The target is an anti-sigma factor antagonist from Paracoccaceae, or possibly one domain of it. Its site is a mostly helical surface, where nonpolar side chains lie among a few polar and charged ones.

Target sequence: MNVREQERGNVLVLSIDEKRLDAHKAPRLREEIISRIDQGRHLIVIDLAATEFMDSSGLGALVSCLKRLGPQGGIAVASIGSSVSRLFSLTRMNRVFSLHDSVDEAVAQLES

The starting binder is a nanobody: EVQLVESGGGLVQAGGSLRLSCVASGIDVDGVALAWYRQPPGNERDWVATIFSDIKLYADSVKGRFTVSRDNAKNTLYLQMNSLEPEDTATYYCWDVVNDIWGQGTLVTVSS

The predicted pose of the binder on its target:
Amino acid sequence: MNVREQERGNVLVLSIDEKRLDAHKAPRLREEIISRIDQGRHLIVIDLAATEFMDSSGLGALVSCLKRLGPQGGIAVASIGSSVSRLFSLTRMNRVFSLHDSVDEAVAQLES
Amino acid sequence: EVQLVESGGGLVQAGGSLRLSCVASGIDVDGVALAWYRQPPGNERDWVATIFSDIKLYADSVKGRFTVSRDNAKNTLYLQMNSLEPEDTATYYCWDVVNDIWGQGTLVTVSS
Repeated sequence: MNVREQERGNVLVLSIDEKRLDAHKAPRLREEIISRIDQGRHLIVIDLAATEFMDSSGLGALVSCLKRLGPQGGIAVASIGSSVSRLFSLTRMNRVFSLHDSVDEAVAQLES
Repeated sequence: EVQLVESGGGLVQAGGSLRLSCVASGIDVDGVALAWYRQPPGNERDWVATIFSDIKLYADSVKGRFTVSRDNAKNTLYLQMNSLEPEDTATYYCWDVVNDIWGQGTLVTVSS
């Protein structure tokens, strides 16, 4: 799994280079994000611009990361396509995660 | 083959309690996003509650009165309904969100 990092002030942007985030990819997705959390990163944007599909396993990986981070940090999700957006809406995880059309909007939200 | 079978519905007086069960086969209830919906007579299905990982979400109309839970050993999703009101009268369905599988429903009638 290729993950590109970008520092935007105190926000770490992780761009996930995977078309499908399913049961096969979910463990590695969780590991990549949790390793940065454990290294002290508290404000994280997950950029899913490359992701065309996500299932409950991929979403569960994000939930695990949010639980690991705790209430003092923040995770925002950016650049989601219509299929991924529908998964968040149907599962009501759009009430749990901050969802944004772009990385710039997500960074601005977390810095505010 | 994924199947969901609801049970536990019936006639109950206002103020009473009832516990619904949704027994799953073909999936593990621990690994999926599961929801309760209800369809009042002559109306559309309305969202009631969602459980995914440790996250439990409720519609505003049922917060504080209904509790969603699961028992992984019995592969069963539960909806505990307390302080029932006549407006809670509906057919209650469980739903596997990702697989788009519905149960057949169980009728709850709340009398005054």

Residues are numbered sequentially along each chain, not by an antibody convention. Every structure and outcome here is a computed prediction, with nothing measured in the laboratory.

At the start, the binder's CDR2 loop lays Phe52, Asp54, Ile55 and Leu57 against the target. Ala33 in CDR1, Val97 in CDR3 and Trp47 in the framework also make contact. Each round edits the best design so far, the incumbent, and is judged against it.

Problem 1. Is the variant with serine 53 to glycine and leucine 57 to phenylalanine a stronger binder?

Solution. No, it is predicted to be far weaker. In the incumbent, Ser53 grazes the target's Val63 and Lys67, while Leu57 rests on its Arg92 and Val96. The variant has no reliable placement, and this round cannot divide the blame between the edits.

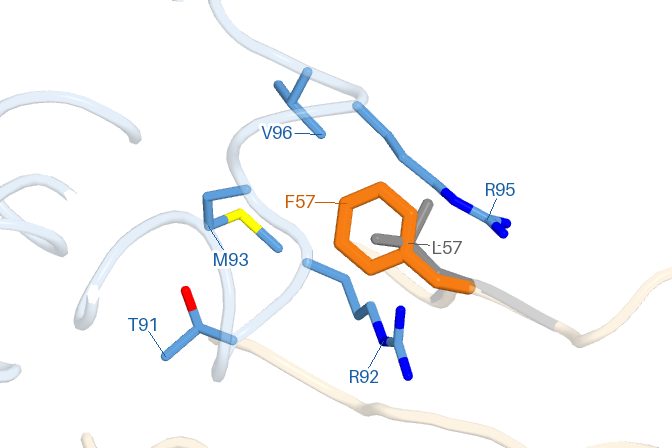
Leucine 57 to phenylalanine, overlaid on the earlier pose near the target's Arg92 and Val96, with the old side chain gray, the new orange and target residues blue. Throughout, dashed lines are the polar contacts of just the one model drawn; the text follows the consensus of the predictions, so the two can differ.

Problem 2. With phenylalanine 52 to aspartate, would the binder hold the target more firmly?

Solution. No, much less firmly, by prediction. The Phe52 ring covers the target's Ser56, Leu59, Gly60, Val63 and Met93, and with aspartate no dependable pose emerges. A small, charged group is probably a poor cover for this largely nonpolar patch.

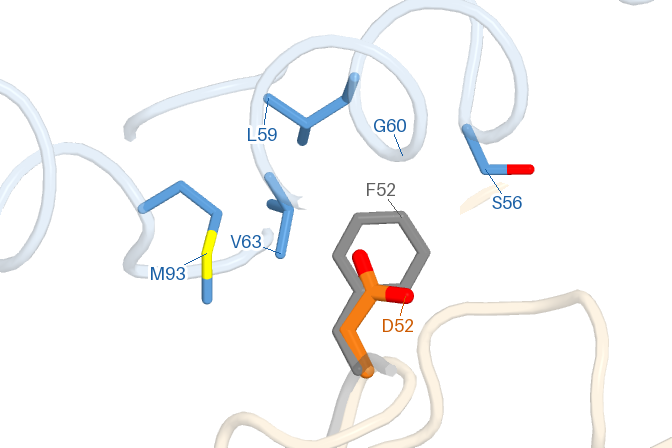
Phenylalanine 52 to aspartate, overlaid on the earlier pose by the target's Leu59, Val63 and Met93.

Problem 3. Does serine 53 to glycine alone give better affinity than the incumbent has?

Solution. No, far poorer predicted affinity, with no settled pose. Serine's faint contact with the target's Val63 and Lys67 hardly explains this. Glycine may loosen the backbone of CDR2, and it could account for the first round's loss by itself.

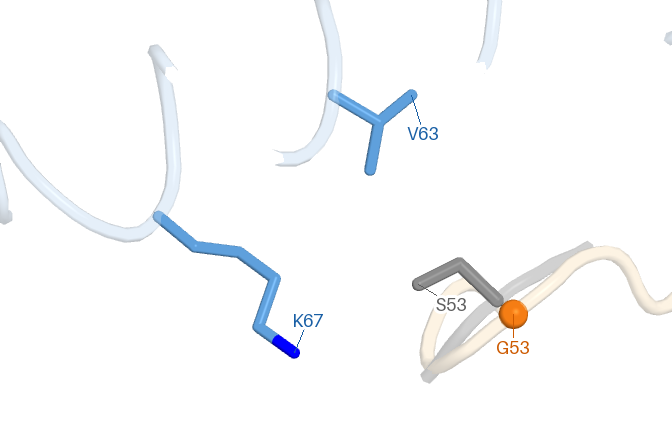
Serine 53 to glycine, overlaid on the earlier pose beside the target's Val63 and Lys67.

Problem 4. Does alanine 33 to aspartate make a stronger binder?

Solution. No, a much weaker one is predicted. Ala33 sits against the target's Thr91, whereas the variant cannot be placed with confidence. Burying a carboxylate there would likely strip away its water with little in return.

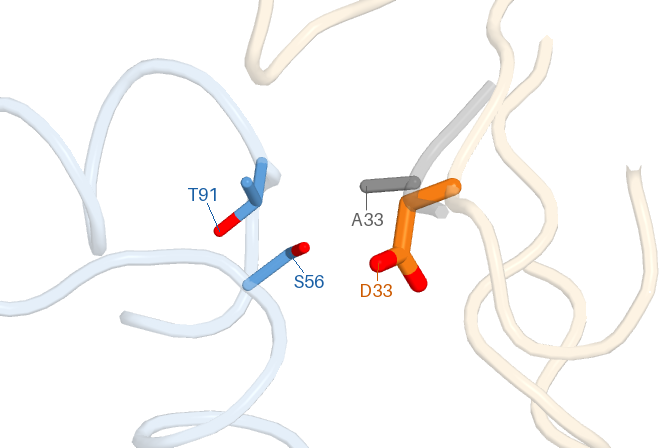
Alanine 33 to aspartate, overlaid on the earlier pose near the target's Ser56 and Thr91.

Problem 5. Would alanine 33 to methionine, with aspartate 54 to threonine, give a firmer hold?

Solution. No, the modelled hold is far looser and the pose uncertain. Methionine may be too long for the space by the target's Thr91, and neutral threonine cannot keep Asp54's salt bridge to the target's Lys67. Either could be responsible.

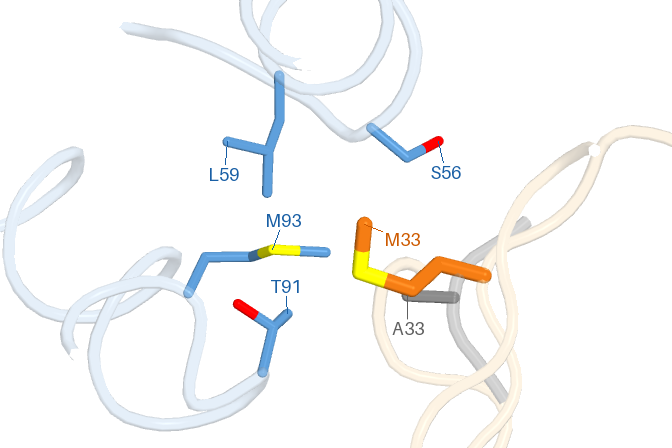
Alanine 33 to methionine, with the target's Ser56, Leu59, Thr91 and Met93.

Problem 6. Does leucine 57 to threonine improve affinity?

Solution. No, predicted affinity is poorer. Leucine lies on the target's Arg92 and Val96, while the threonine variant finds no convincing pose. A hydroxyl may be unwelcome in these partly greasy surroundings.

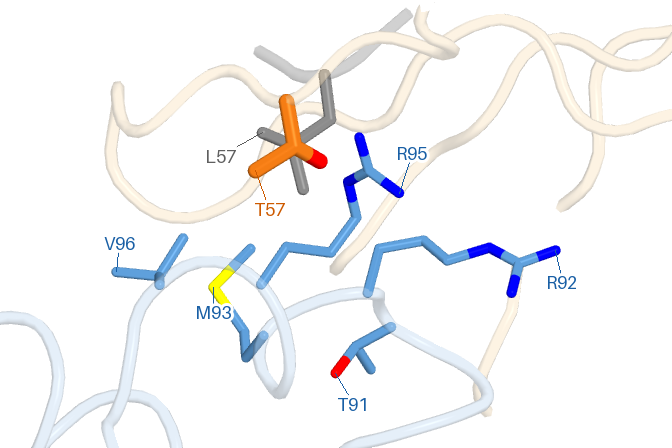
Leucine 57 to threonine, near the target's Arg92, Arg95 and Val96.

Problem 7. Is the valine 97 to threonine variant a stronger binder?

Solution. No, it is computed to be weaker, and its placement is unsure. Val97 nestles against the target's Leu90 and Thr91. Threonine keeps nearly the same shape but trades a methyl for a hydroxyl, which suggests that nonpolar character matters here.

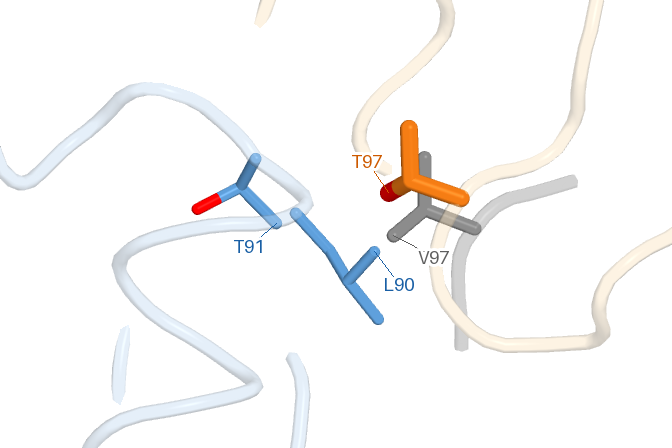
Valine 97 to threonine, beside the target's Leu90 and Thr91.

Problem 8. With valine 97 to isoleucine, would the binder grip more firmly?

Solution. No, the expected grip is much looser, with no trustworthy pose. Isoleucine stays nonpolar but brings an extra carbon to valine's place against the target's Leu90 and Thr91. The spot seems to be particular about size as well.

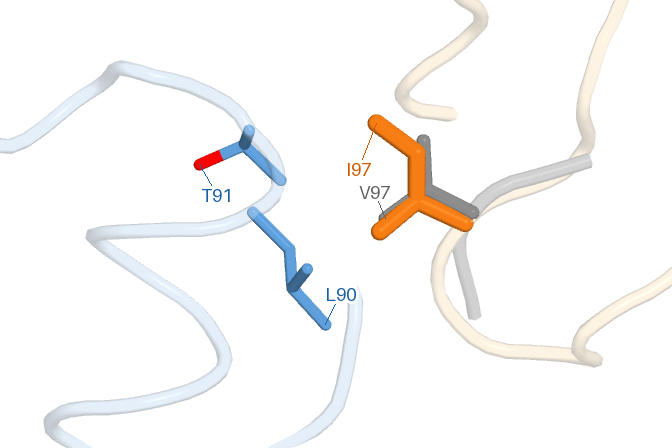
Valine 97 to isoleucine, beside the target's Leu90 and Thr91.

Problem 9. Does valine 98 to isoleucine give better affinity?

Solution. No, poorer computed affinity. Val98, in CDR3, only brushes the target's Ser56 and Leu87. The variant's pose is unresolved, so the contacts leave the loss unexplained.

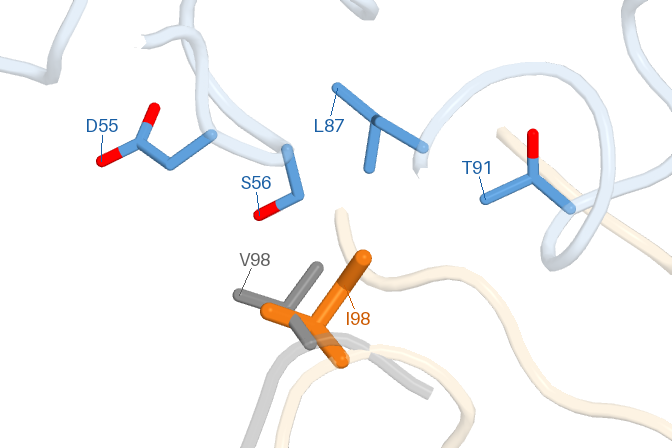
Valine 98 to isoleucine, near the target's Asp55, Ser56 and Leu87.

Problem 10. Do leucine 57 to methionine and valine 97 to threonine make a stronger binder?

Solution. No, a far weaker one in the prediction, without a reliable pose. The edits replace side chains that meet the target's Arg92 and Val96, and its Leu90 and Thr91, respectively. Thr97 alone costs less, so Met57 seems to add harm in this pairing.

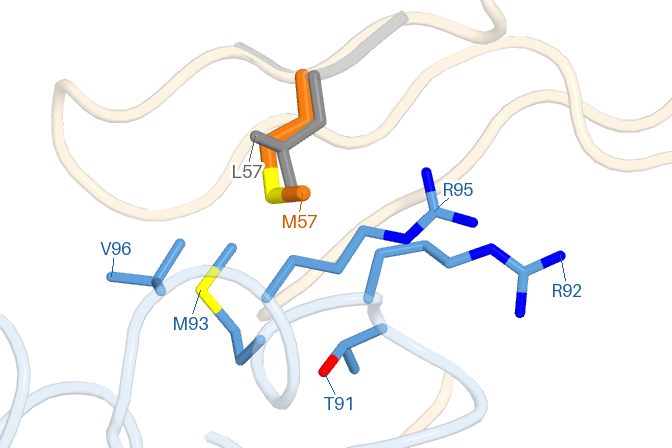
Leucine 57 to methionine, near the target's Arg92, Arg95 and Val96.

Problem 11. Would valine 32 to alanine, with valine 98 to methionine, give a firmer hold?

Solution. Yes, a firmer one is predicted, and this design becomes the incumbent. Binder position 32, in CDR1, has no lasting target contact before or after. Met98 lies against the target's Asp55, Ser56 and Leu87, turning valine's light touch into fuller contact, although Ala33 slips back from the target's Thr91. Methionine's reach is a plausible cause, but the paired edits leave room for a contribution from Ala32.

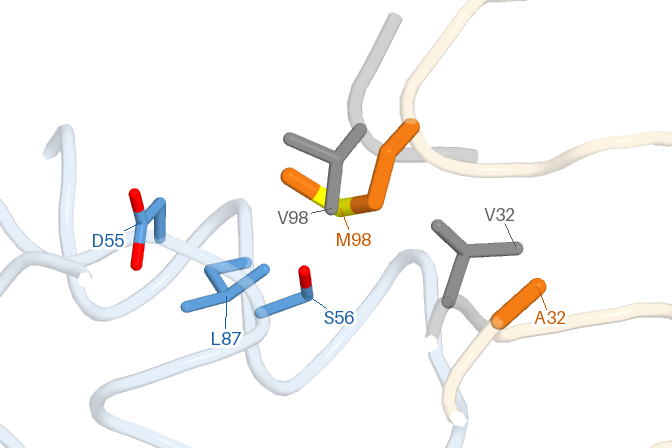
Valine 98 to methionine and valine 32 to alanine, with the target's Asp55, Ser56 and Leu87.

Problem 12. Does isoleucine 55 to valine give better affinity than this incumbent has?

Solution. No, much poorer predicted affinity, and the pose becomes doubtful. The binder's Ile55 fits among the target's Val63, Met93 and Val96. One carbon fewer probably leaves this hydrophobic cluster underfilled.

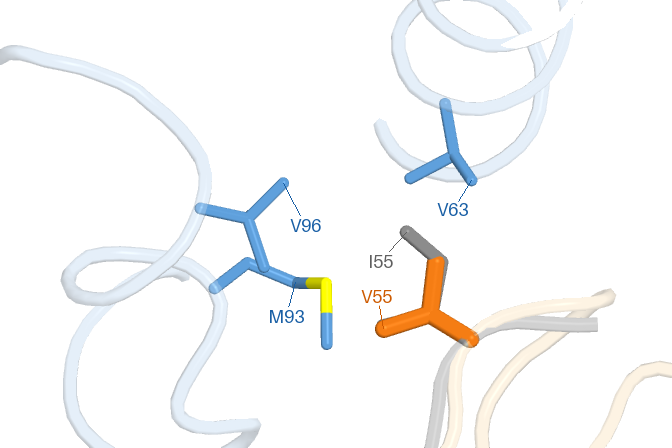
Isoleucine 55 to valine, among the target's Val63, Met93 and Val96.

Problem 13. Is the serine 53 to valine variant a stronger binder?

Solution. No, it is predicted to bind about as well, so the incumbent stays. Valine leans on the target's Val63, which serine only skims. The position appears to tolerate a nonpolar side chain, though the added contact brings no clear gain.

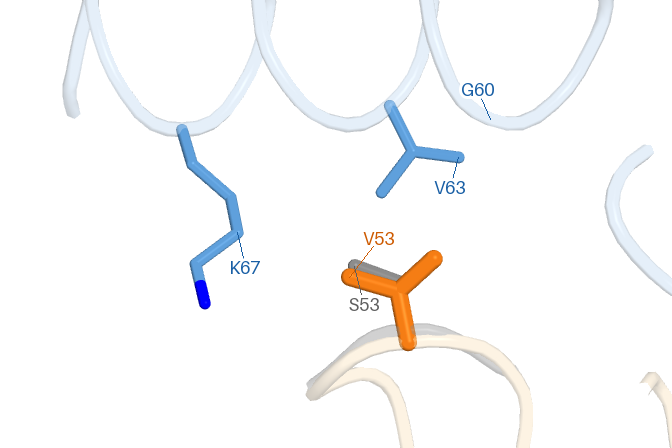
Serine 53 to valine, by the target's Gly60, Val63 and Lys67.

Problem 14. With methionine 98 to isoleucine, would the binder hold on more firmly?

Solution. No, less firmly in the model. Isoleucine keeps the target's Ser56 but loses its Asp55 and Leu87. Because Ala32 is unchanged, this isolates position 98, where a long, flexible chain seems to reach what branched valine and isoleucine cannot.

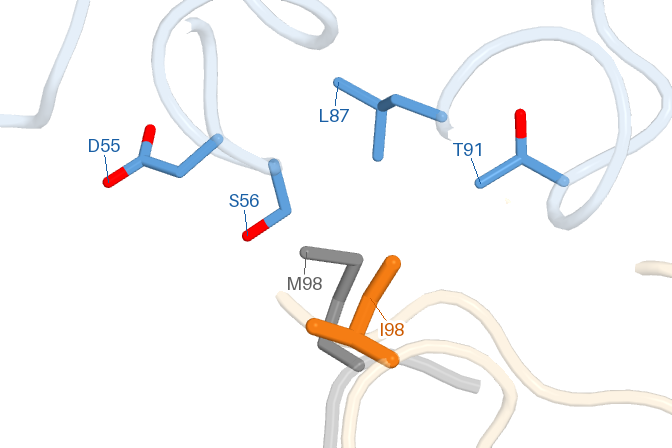
Methionine 98 to isoleucine, near the target's Asp55, Ser56 and Leu87.

Problem 15. Does leucine 57 to valine improve affinity?

Solution. Yes, predicted affinity is better, and Val57 joins the incumbent. It meets the target's Arg95 in place of Arg92 and Val96. Elsewhere in CDR2, Thr50 now rests on the target's Arg92, Ile55 reaches its Lys67, and the Ser53 backbone hydrogen-bonds to that lysine. A smaller side chain may let the loop settle closer. The similarly sized threonine loses on an earlier incumbent, hinting that the residue must also stay nonpolar.

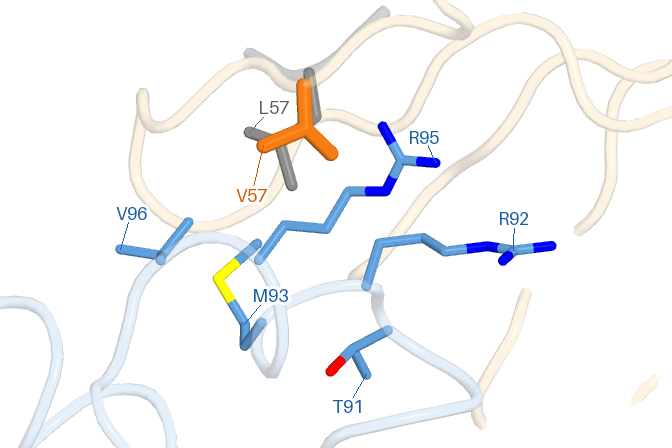
Leucine 57 to valine, near the target's Arg92, Arg95 and Val96.

Problem 16. Do threonine 50 to glutamine and valine 57 to glutamate make a stronger binder?

Solution. No, the computed binding is far weaker, with no clear pose. Thr50 and Val57 lie against the target's Arg92 and Arg95, respectively. Glutamate might seem a natural partner for arginine, but both replacements are longer and more polar, and either may spoil the close fit.

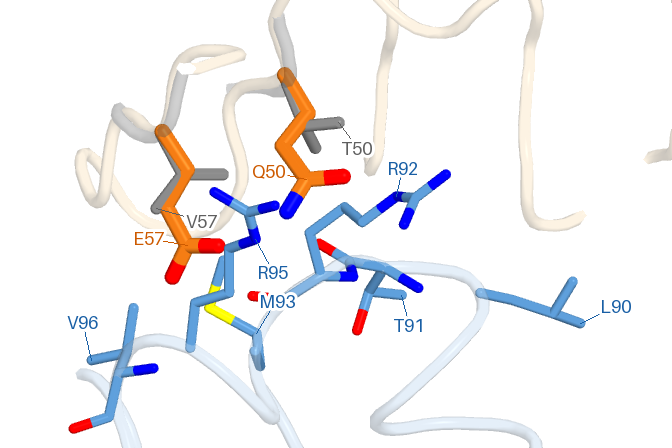
Threonine 50 to glutamine and valine 57 to glutamate, overlaid on the earlier pose by the target's Arg92 and Arg95.

Problem 17. Would serine 53 to leucine give a firmer hold?

Solution. No, the predicted hold is about as firm as before, and the incumbent stands. Leucine covers the target's Gly60 as well as Val63, and the binder's Trp95 gains contact with the target's Leu90. However, the target's Lys67 loses both the backbone hydrogen bond and its contact with Ile55. The gains and losses may cancel.

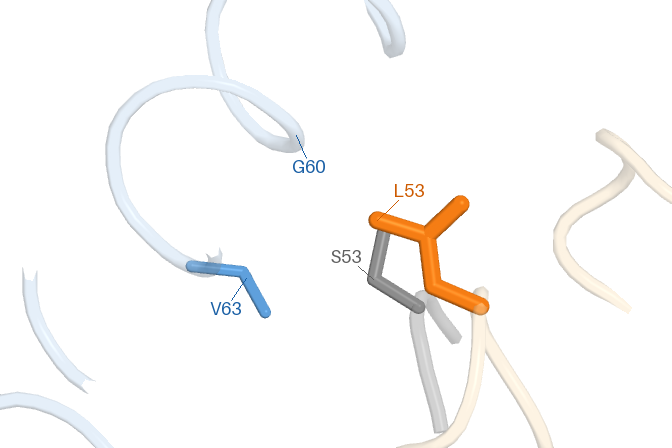
Serine 53 to leucine, against the target's Gly60 and Val63.

Problem 18. Does alanine 33 to valine, with serine 53 to leucine, give better affinity?

Solution. Yes, far better predicted affinity, and both edits are kept. Val33 presses on the target's Thr91, which alanine now scarcely reaches. Leu53 again covers the target's Gly60 and Val63, and the same contacts with its Lys67 go. Since Leu53 alone changes little, the gain points to Val33 filling a small gap, though it may need Leu53 as a partner.

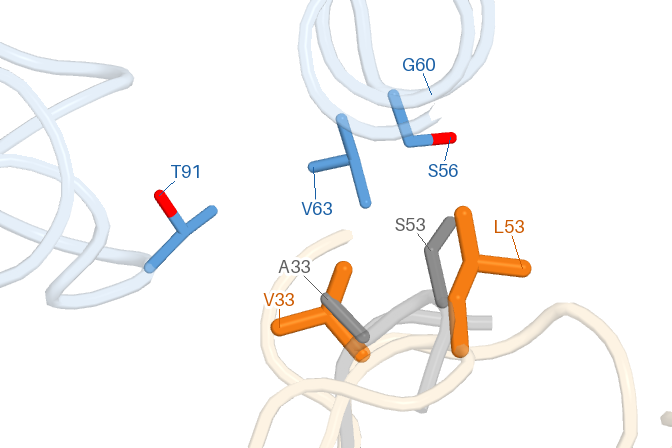
Serine 53 to leucine and alanine 33 to valine, with the target's Gly60, Val63 and Thr91.

This last incumbent is the best design overall, carrying Ala32, Val33, Leu53, Val57 and Met98. It is predicted to bind far better than the start, with a confidently modelled interface.

Final sequence: EVQLVESGGGLVQAGGSLRLSCVASGIDVDGAVLAWYRQPPGNERDWVATIFLDIKVYADSVKGRFTVSRDNAKNTLYLQMNSLEPEDTATYYCWDVMNDIWGQGTLVTVSS

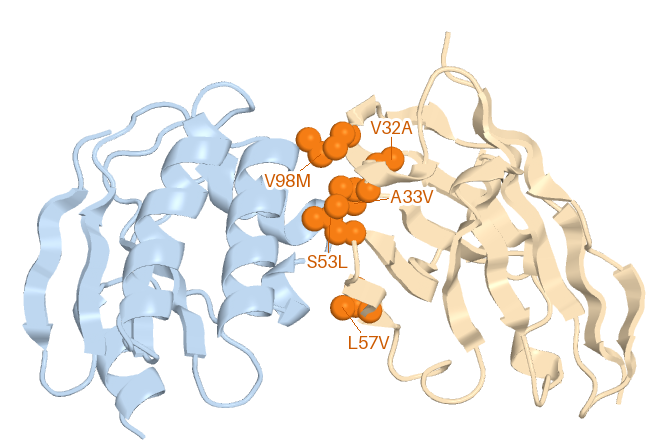
The whole final complex, with the target pale blue, the binder pale orange and the side chains that differ from the start as orange spheres.

What, then, does this target want? The predictions favor closely sized nonpolar side chains. The binder's Phe52 and Ile55 cover the patch around the target's Val63 and Met93. Valines at binder positions 33 and 97 meet the target's Thr91, a valine suits position 57, and a long methionine at 98 reaches the target's Asp55, Ser56 and Leu87. Position 53 accepts serine, valine or leucine.

Polar partners serve the target's positive charges. The binder's Asp54 forms a salt bridge with Lys67, its Tyr37 hydrogen-bonds to Arg92, and its Asp60 and Tyr58 backbone engage Arg95. Trp47 lies against both arginines and Thr50 against Arg92, though none of these binder residues is tested alone.

The predictions argue against aspartate at binder positions 33 or 52, glycine at 53, threonine at 57 or 97, and isoleucine at 98. They also warn against assuming that a conservative edit is safe: one carbon fewer at 55, or one more at 97, greatly weakens the modelled binding.